What an Hpt domain asks of a small helical binder

Target, a bacterial Hpt domain protein: MESLEGQEAGNVARPARLEELEAQFDRDMAKELVSAYLEDTADVMEKMQESIFNRDGKSLKSHAHMLKGASRIVVAQELEGLCKEMEEYSLGANWLKAEALFEKLNRAFQELVEYLRQYLK
Starting binder, a 67-residue minibinder: LDGLTPEEVVEKFKEVEEEAKKAGFSHELGLFAKVPEKAEPERRVFVLKKAIVKFEELLEEAAEAAQ

A model of the two together, with the target as the first chain:
Amino acid sequence: MESLEGQEAGNVARPARLEELEAQFDRDMAKELVSAYLEDTADVMEKMQESIFNRDGKSLKSHAHMLKGASRIVVAQELEGLCKEMEEYSLGANWLKAEALFEKLNRAFQELVEYLRQYLK
Amino acid sequence: LDGLTPEEVVEKFKEVEEEAKKAGFSHELGLFAKVPEKAEPERRVFVLKKAIVKFEELLEEAAEAAQ
């Protein structure tokens, strides 16, 4: 008997809804977009971490905005939302929250990257 | 987009690309720019048509949010 709240919680949540990406573009184009995503975001965690360390709100906003847009294209909704939140913290100079959020954002990003790499295999 | 020649699709995409840049979608455009480089001519037109639809949707959403 399944009595847990959110019967699809955890293990059914995917880092990206790749079936939606394939529906929009077809499979071959979806794979090319995922490959481009991985290429364009390869150093973004390092750059975002540097921006937070330096308290550089302009750079933090720029990197969060870029990752948000790229994540939207590959239908990575959790990461897109985290990037929107980080963008807001950069605007408000909320560095304690930005630091705490970065740990969650980086973990979500690494999970997404692994998921996308498996998709391309 | 049906009925457009390949040249008309390219022209339409250039128009949409300029609007998307003005609206702040340069990074999204960058992802699509890499896709056409690897494609056969007919495939390039297909990719551009799909990109046009996607960016028109993003532009519409951005315009609605600005109201």

Hpt domains pass phosphoryl groups along bacterial signalling relays. The site here was a mostly helical face of the target. Its greasy patches were built from Phe25, Met29, Leu33, Ala36, Ala70 and Ile73, and charged residues sat among them: Asp26, Glu32, Glu39 and Asp40 on the acidic side, Arg72 on the basic side. The starting binder met this face with its second and third helices. Leu31 and Phe32 filled the greasy patches, while Lys34 and Arg43 faced the acids.

Mutations were tried one set at a time, each on the best design so far, the incumbent. Structures and outcomes alike, whether up, down or flat, were computed, and nothing was measured at the bench.

The first mutant carried Val47→Leu and Leu58→Tyr, both on helix 3. Classification: strongly affinity-reducing, by prediction. The new side chains kept their neighbors: Leu47 still met the target's Met29, and Tyr58 touched Arg72 and also Ile73. The losses lay nearby, where the binder's Phe46 left Asp26, Lys50 left Met29, and Lys54 gave up its hydrogen bond to Gln24. Perhaps the added bulk unsettled helix 3, but the pair can't be separated. The incumbent stood.

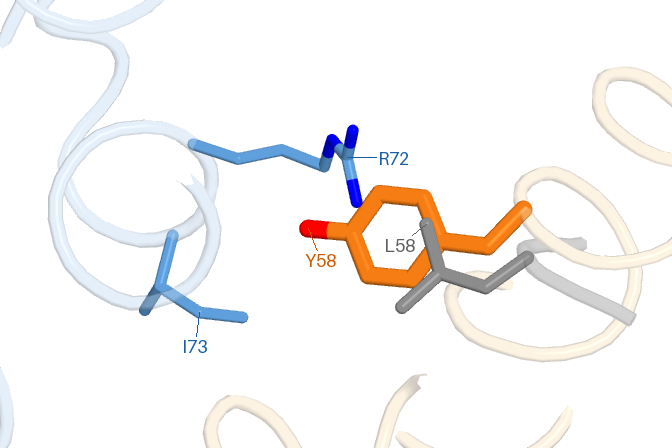
Close-up of Leu58→Tyr, with the old side chain in gray, the new one in orange and the target's Arg72 and Ile73 in blue. These views use one predicted model apiece and draw its polar contacts as dashes; the text counts only contacts that most of the models share.

Next came Phe32→Ala on helix 2 with Phe46→Leu on helix 3. If I had to sum up the pair in a word, it'd be worse, and by a wide predicted margin. Phe32 had sat among the target's Phe25, Met29, Leu33 and Ile73; Ala32 only grazed Leu33. Leu46 lost the touch on Asp26, and Lys34 lost its salt bridge to Glu39. The likeliest reason is that alanine is too small to fill the space a phenylalanine had occupied. The starting design remained the incumbent.

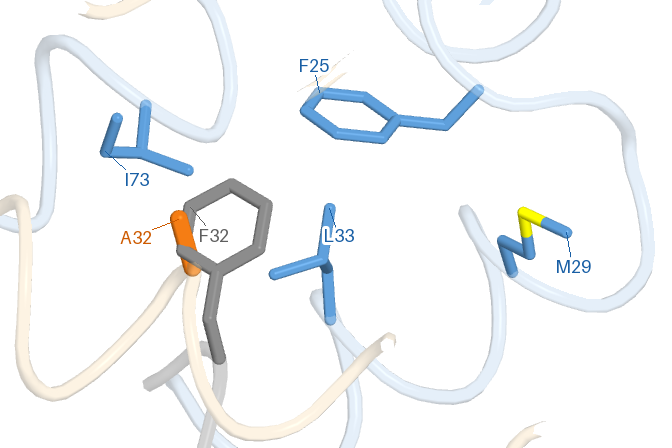
Close-up of Phe32→Ala beside the target's Phe25, Met29, Leu33 and Ile73.

The next mutant combined Leu31→Asp on helix 2 with Arg43→Lys on helix 3. Its interface with the target was predicted to be much worse than the incumbent's. Leu31 had nestled against the target's Ala36, Asp40, Ala70 and Ile73, and Arg43 had paired with Asp26. The mutant's modelled placement was too uncertain to read new contacts from. Lysine keeps arginine's positive charge, so suspicion falls more on Asp31, a negative charge put among greasy residues and close to the acidic Asp40. Neither mutation was kept.

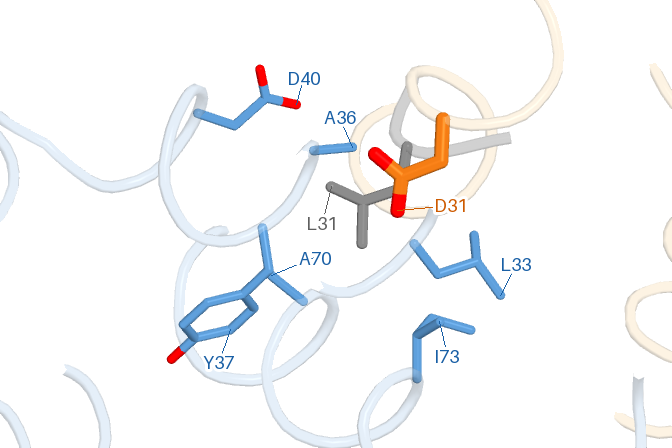
Close-up of Leu31→Asp, laid onto the earlier design's pose, near the target's Leu33, Ala36, Tyr37, Asp40, Ala70 and Ile73.

Then came three mutations together: Leu31→Ile, Phe32→Tyr and Lys50→Gln. With these introduced, the predicted verdict for binding was severe impairment. The first two altered the greasy core of helix 2, and the third removed a positive charge from a helix 3 residue that had rested on the target's Phe25 and Met29. Isoleucine and tyrosine are fairly close relatives of what they replaced, so the size of the drop is hard to explain, and the model offered no dependable contacts to help. The incumbent was unchanged.

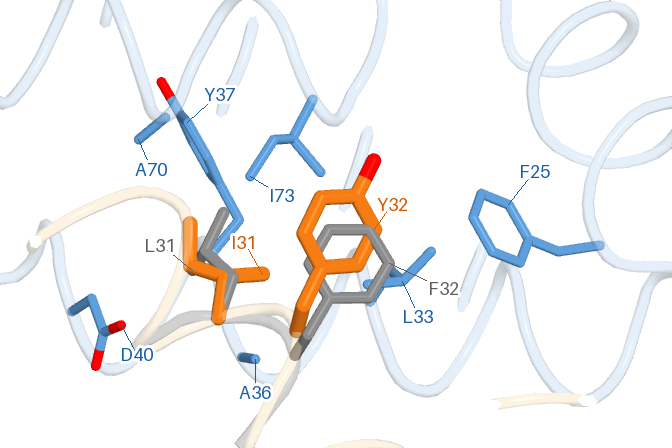
Close-up of Leu31→Ile and Phe32→Tyr near the target's Phe25, Leu33, Ala36, Tyr37, Asp40, Ala70 and Ile73.

It was the Gly24→Gln, Phe32→Asn variant whose binding was assessed next, and that binding was predicted to be far weaker than the incumbent's. Gly24, in the loop before helix 2, had used its backbone to hydrogen-bond the target's His65. Phe32 had filled its greasy pocket. No trustworthy new contacts could be read, but a polar asparagine is a poor match for surroundings as oily as Phe25, Met29, Leu33 and Ile73, which may account for part of the loss. Both mutations were dropped.

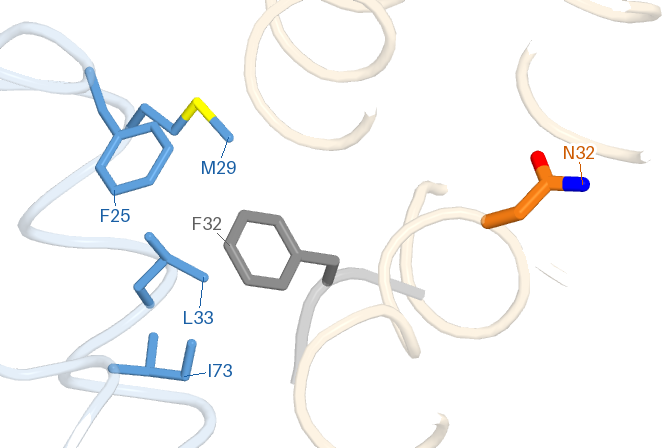
Close-up of Phe32→Asn, laid onto the earlier design's pose, with the target's Phe25, Met29, Leu33 and Ile73.

Lys34→Ile and Arg43→Val followed, on helices 2 and 3. One would expect this mutant to bind the target much more weakly than the incumbent. Lys34 had formed salt bridges with the target's Glu39 and Asp40, and Arg43 had formed one with Asp26. Isoleucine and valine carry no charge, so neither can answer those acids, which is the probable reason for the fall. The modelled pose was too shaky to say more, and the incumbent held.

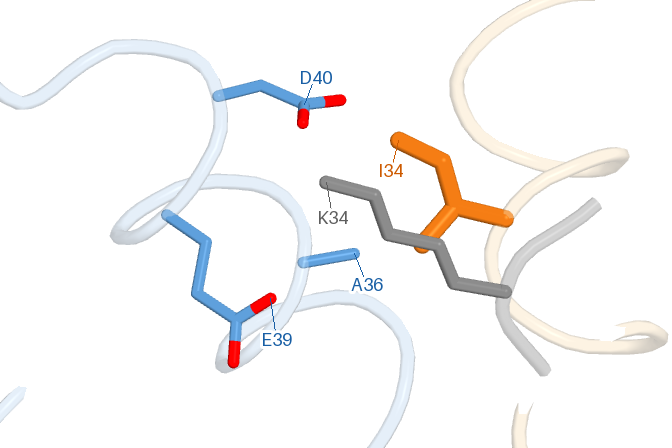
Close-up of Lys34→Ile near the target's Ala36, Glu39 and Asp40.

The next mutant held Phe25→Ser, Leu31→Asn and Arg43→Tyr, all on the binder. Classification: affinity-reducing, again by a large predicted margin. The binder's Phe25 had only brushed the target's Arg72, so it had little contact to lose. Leu31 and Arg43 had more at stake: one had lain against Ala36, Asp40, Ala70 and Ile73, the other had paired with Asp26. Asparagine is polar where leucine was greasy, and tyrosine lacks arginine's charge. Either could have hurt, and no reliable pose settled the matter. The incumbent stayed.

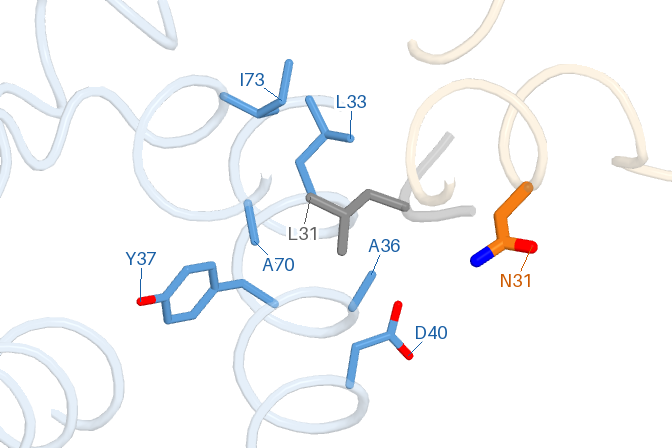
Close-up of Leu31→Asn, laid onto the earlier design's pose, near the target's Leu33, Ala36, Tyr37, Asp40, Ala70 and Ile73.

Leu4→Met, Glu18→Ala and His27→Phe came next. In a word, neutral: predicted binding was about the same. Residues 4 and 18 had no lasting contact with the target before or after. At the start of helix 2, Phe27 rested on the target's Met66, just as His27 had. With the contacts so alike, a flat result is unsurprising. It earned no replacement, so the incumbent was still the starting design.

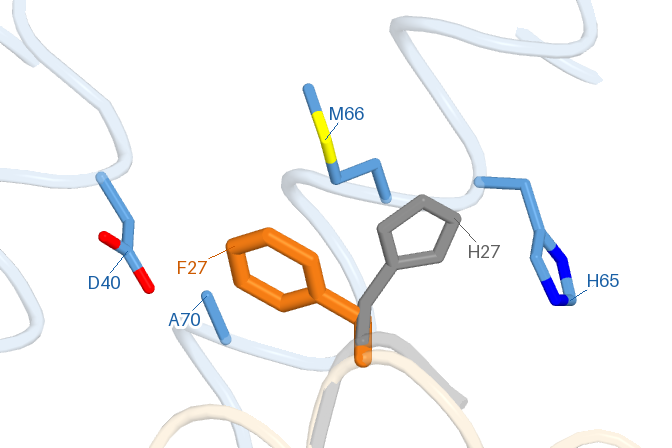
Close-up of His27→Phe near the target's Asp40, His65, Met66 and Ala70.

The next mutant paired His27→Phe with two helix 1 mutations, Lys14→Arg and Glu19→Arg. Its interface was predicted to be better than the incumbent's. Phe27 now reached the target's Asp40, Thr41 and Ala70 as well as Met66, a broader greasy contact, though Glu28 lost its salt bridge with Arg72. Residues 14 and 19 touched nothing on the target. Since His27→Phe had come out flat in other company, it can't take the credit alone. All three mutations were carried forward in a new incumbent.

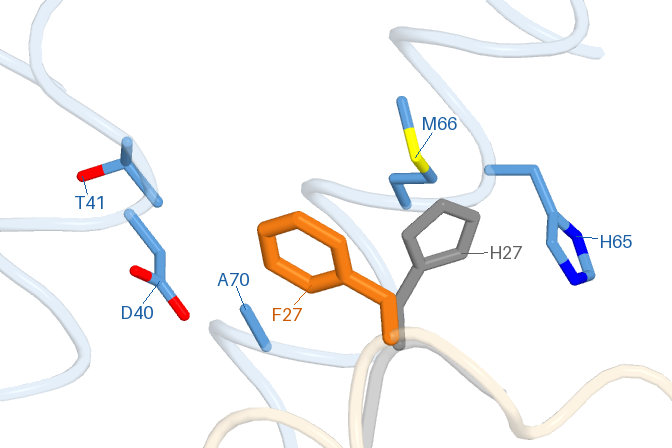
Close-up of His27→Phe near the target's Asp40, Thr41, His65, Met66 and Ala70.

On that background came Glu37→Asp on helix 2 and Ala65→Glu near the end of helix 3. With these introduced, the predicted verdict for binding was improvement. Neither residue touched the target, before or after, and no contact elsewhere was seen to change. The contacts therefore don't explain the gain, and it's safer to leave it unexplained. Both mutations joined the incumbent.

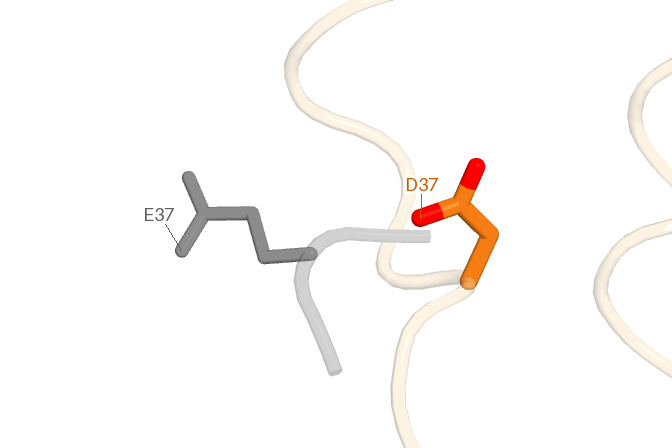
Close-up of Glu37→Asp, with the old binder laid onto the new pose and no target residue close enough to be drawn.

Next up was the Phe27→Asn, Arg43→Lys variant, whose binding was predicted to be far weaker than the incumbent's. Asn27 kept only Met66, losing Asp40, Thr41 and Ala70. Lys43, by contrast, still made the salt bridge to the target's Asp26. That points toward position 27, where a small polar side chain replaced a large aromatic one, though the two mutations were never tested apart. The incumbent kept Phe27 and Arg43.

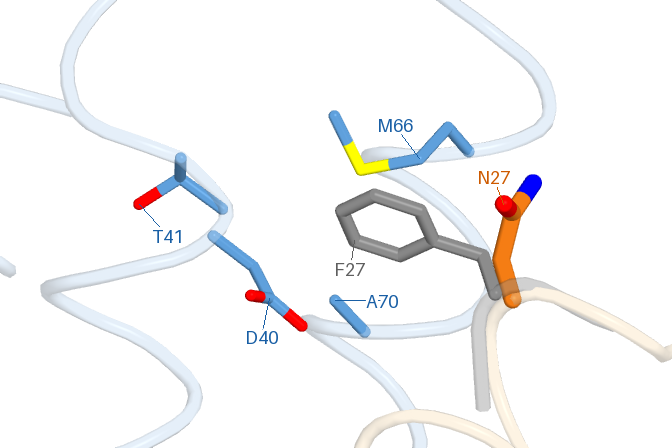
Close-up of Phe27→Asn near the target's Asp40, Thr41, Met66 and Ala70.

Two helix 3 mutations followed, Phe46→Pro and Glu61→Ile. One would expect this mutant to bind much more weakly than the incumbent. The binder's Phe46 had rested on the target's Phe25 and Asp26, while Glu61 had formed a salt bridge with Arg72. Proline tends to break helices, and isoleucine has no charge to offer Arg72, so either change could plausibly do harm. The new pose was too uncertain to apportion blame. Neither was adopted.

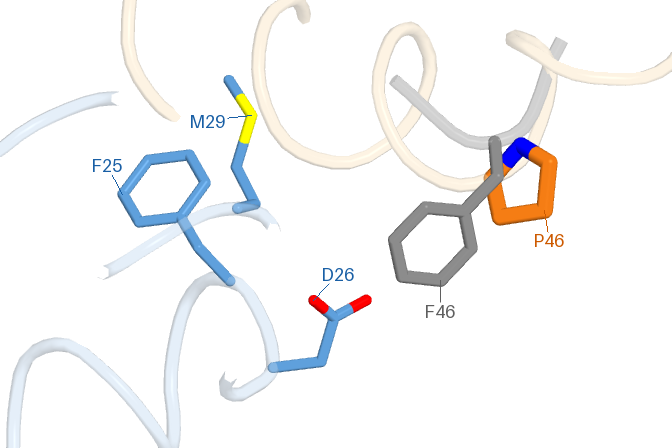
Close-up of Phe46→Pro near the target's Phe25, Asp26 and Met29.

Then Leu31→Phe, Phe32→Arg and Leu58→Phe were tried together. Classification: strongly affinity-reducing, as predicted by the model. Leu58 had only lightly touched the target's Arg72 and Ile73, so the greater risk lay on helix 2. There, Arg32 put a positive charge where an aromatic ring had sat among Phe25, Met29, Leu33 and Ile73, a likely mismatch. With no dependable pose, the share owed to each mutation stays open. The incumbent was untouched.

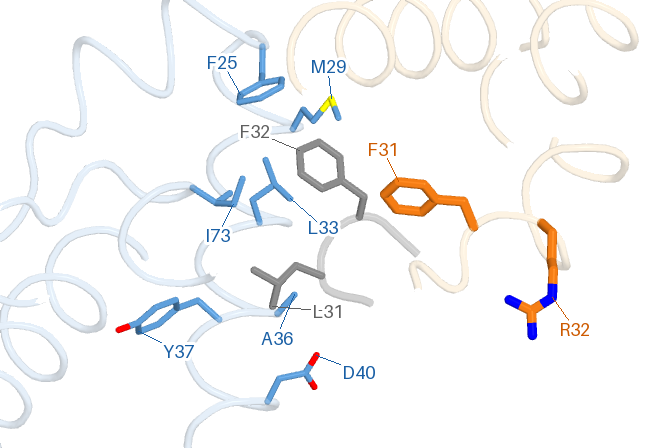
Close-up of Leu31→Phe and Phe32→Arg, laid onto the earlier design's pose, near the target's Phe25, Met29, Leu33, Ala36, Tyr37, Asp40 and Ile73.

Leu31→Phe returned, this time with Val35→Trp and Arg43→Trp. Summed up in a word: worse, with a large predicted drop. Val35 had fitted against the target's Met29, Glu32 and Leu33, and Arg43 had still paired with Asp26. Tryptophan is far bulkier than valine and lacks arginine's charge, so crowding and a lost salt bridge are both reasonable suspects. No clear pose emerged to choose between them, and the incumbent carried on.

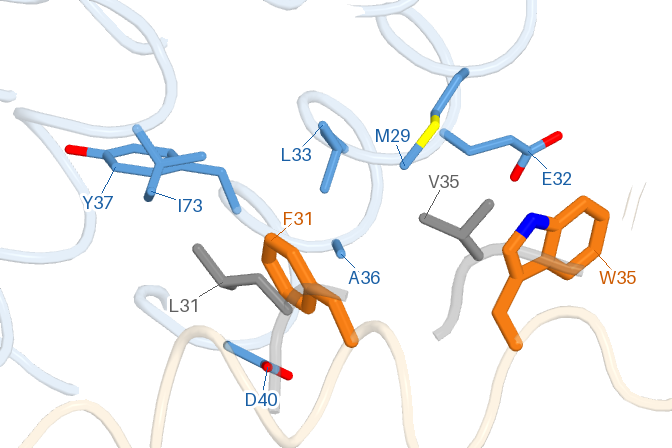
Close-up of Leu31→Phe and Val35→Trp, laid onto the earlier design's pose, near the target's Met29, Glu32, Leu33, Ala36, Tyr37, Asp40 and Ile73.

Glu28→Pro on helix 2 and Glu61→Gln on helix 3 made the next mutant. Its interface was predicted to be much worse than the incumbent's. Glu28 had lain against the target's Gly69 and Ile73, and Glu61 had held the salt bridge to Arg72. Proline within a helix is the prime suspect, although glutamine also gives up the charge that had matched Arg72. The model's placement was too loose to show what replaced those contacts. Both mutations were set aside.

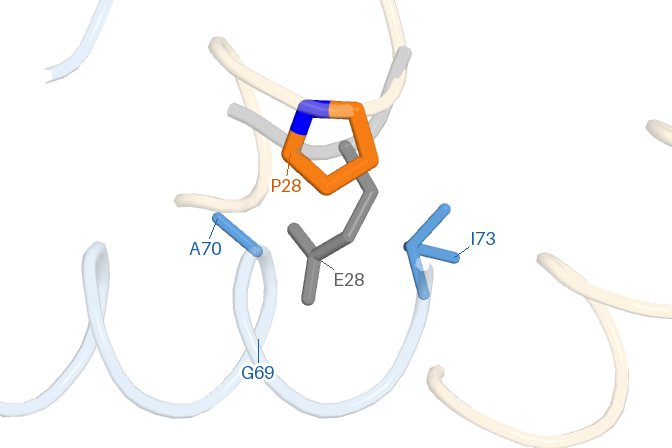
Close-up of Glu28→Pro near the target's Gly69, Ala70 and Ile73.

The next mutant carried Glu15→Arg on helix 1 and Pro36→Tyr on helix 2. With these introduced, the predicted verdict for binding was improvement. Arg15 touched nothing on the target, and Tyr36 actually gave up Pro36's contact with Glu32. The gains appeared at neighbors: Lys38 formed a salt bridge with Glu39, and the side chain of Lys50 hydrogen-bonded to the backbone of Gln24. Those new polar contacts may explain the gain, but not which mutation brought them. Both were carried forward.

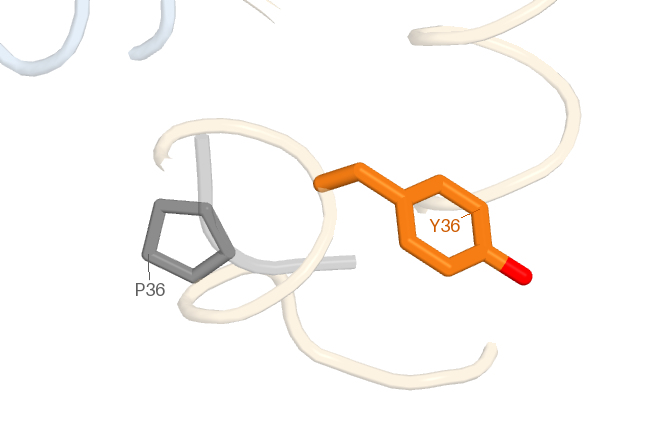
Close-up of Pro36→Tyr, with the old binder laid onto the new pose and no target residue close enough to be drawn.

That mutant was the overall best, and its binding was predicted to be far better than the starting design's. It combined Lys14→Arg, Glu15→Arg, Glu19→Arg, His27→Phe, Pro36→Tyr, Glu37→Asp and Ala65→Glu, and its interface was modelled with confidence.

Final binder: LDGLTPEEVVEKFRRVEERAKKAGFSFELGLFAKVYDKAEPERRVFVLKKAIVKFEELLEEAAEEAQ

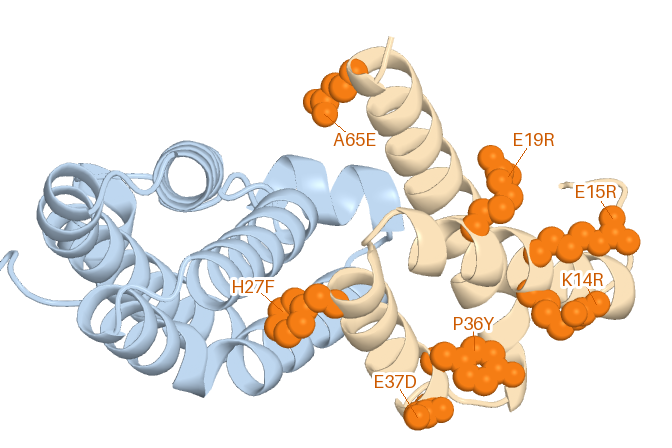
The whole final complex, with the target in pale blue, the binder in pale orange and the side chains that differ from the start as orange spheres.

So what does this target want? The predictions favor a greasy ridge on helix 2. Leu31 and Phe32 sit at its center, and every replacement tried there, whether polar, charged, smaller or merely similar, came with a large predicted loss, though always alongside other mutations. Val35 calls for a modest greasy side chain. Position 27 seems to suit a phenylalanine, which was neutral in one setting and part of a gain in another, while asparagine there accompanied a steep fall.

Around that ridge, charges should answer charges. Positive side chains at 34, 38 and 43 face the target's acids, and a negative one at 61 faces Arg72. Lysine at 43 can still pair with Asp26, but it was never tried without a riskier partner. On helix 3, the predictions favor keeping Phe46, Val47, Lys50, Lys54 and Leu58, which brace the edge near the target's Gln24, Phe25, Met29 and Arg72.

What to avoid follows from that: polar or charged groups in the greasy center, uncharged ones opposite the target's acids, and proline inside the contacting helices. Mutations away from the interface took part in every predicted gain, so those positions are worth exploring too, even where the contacts can't say why.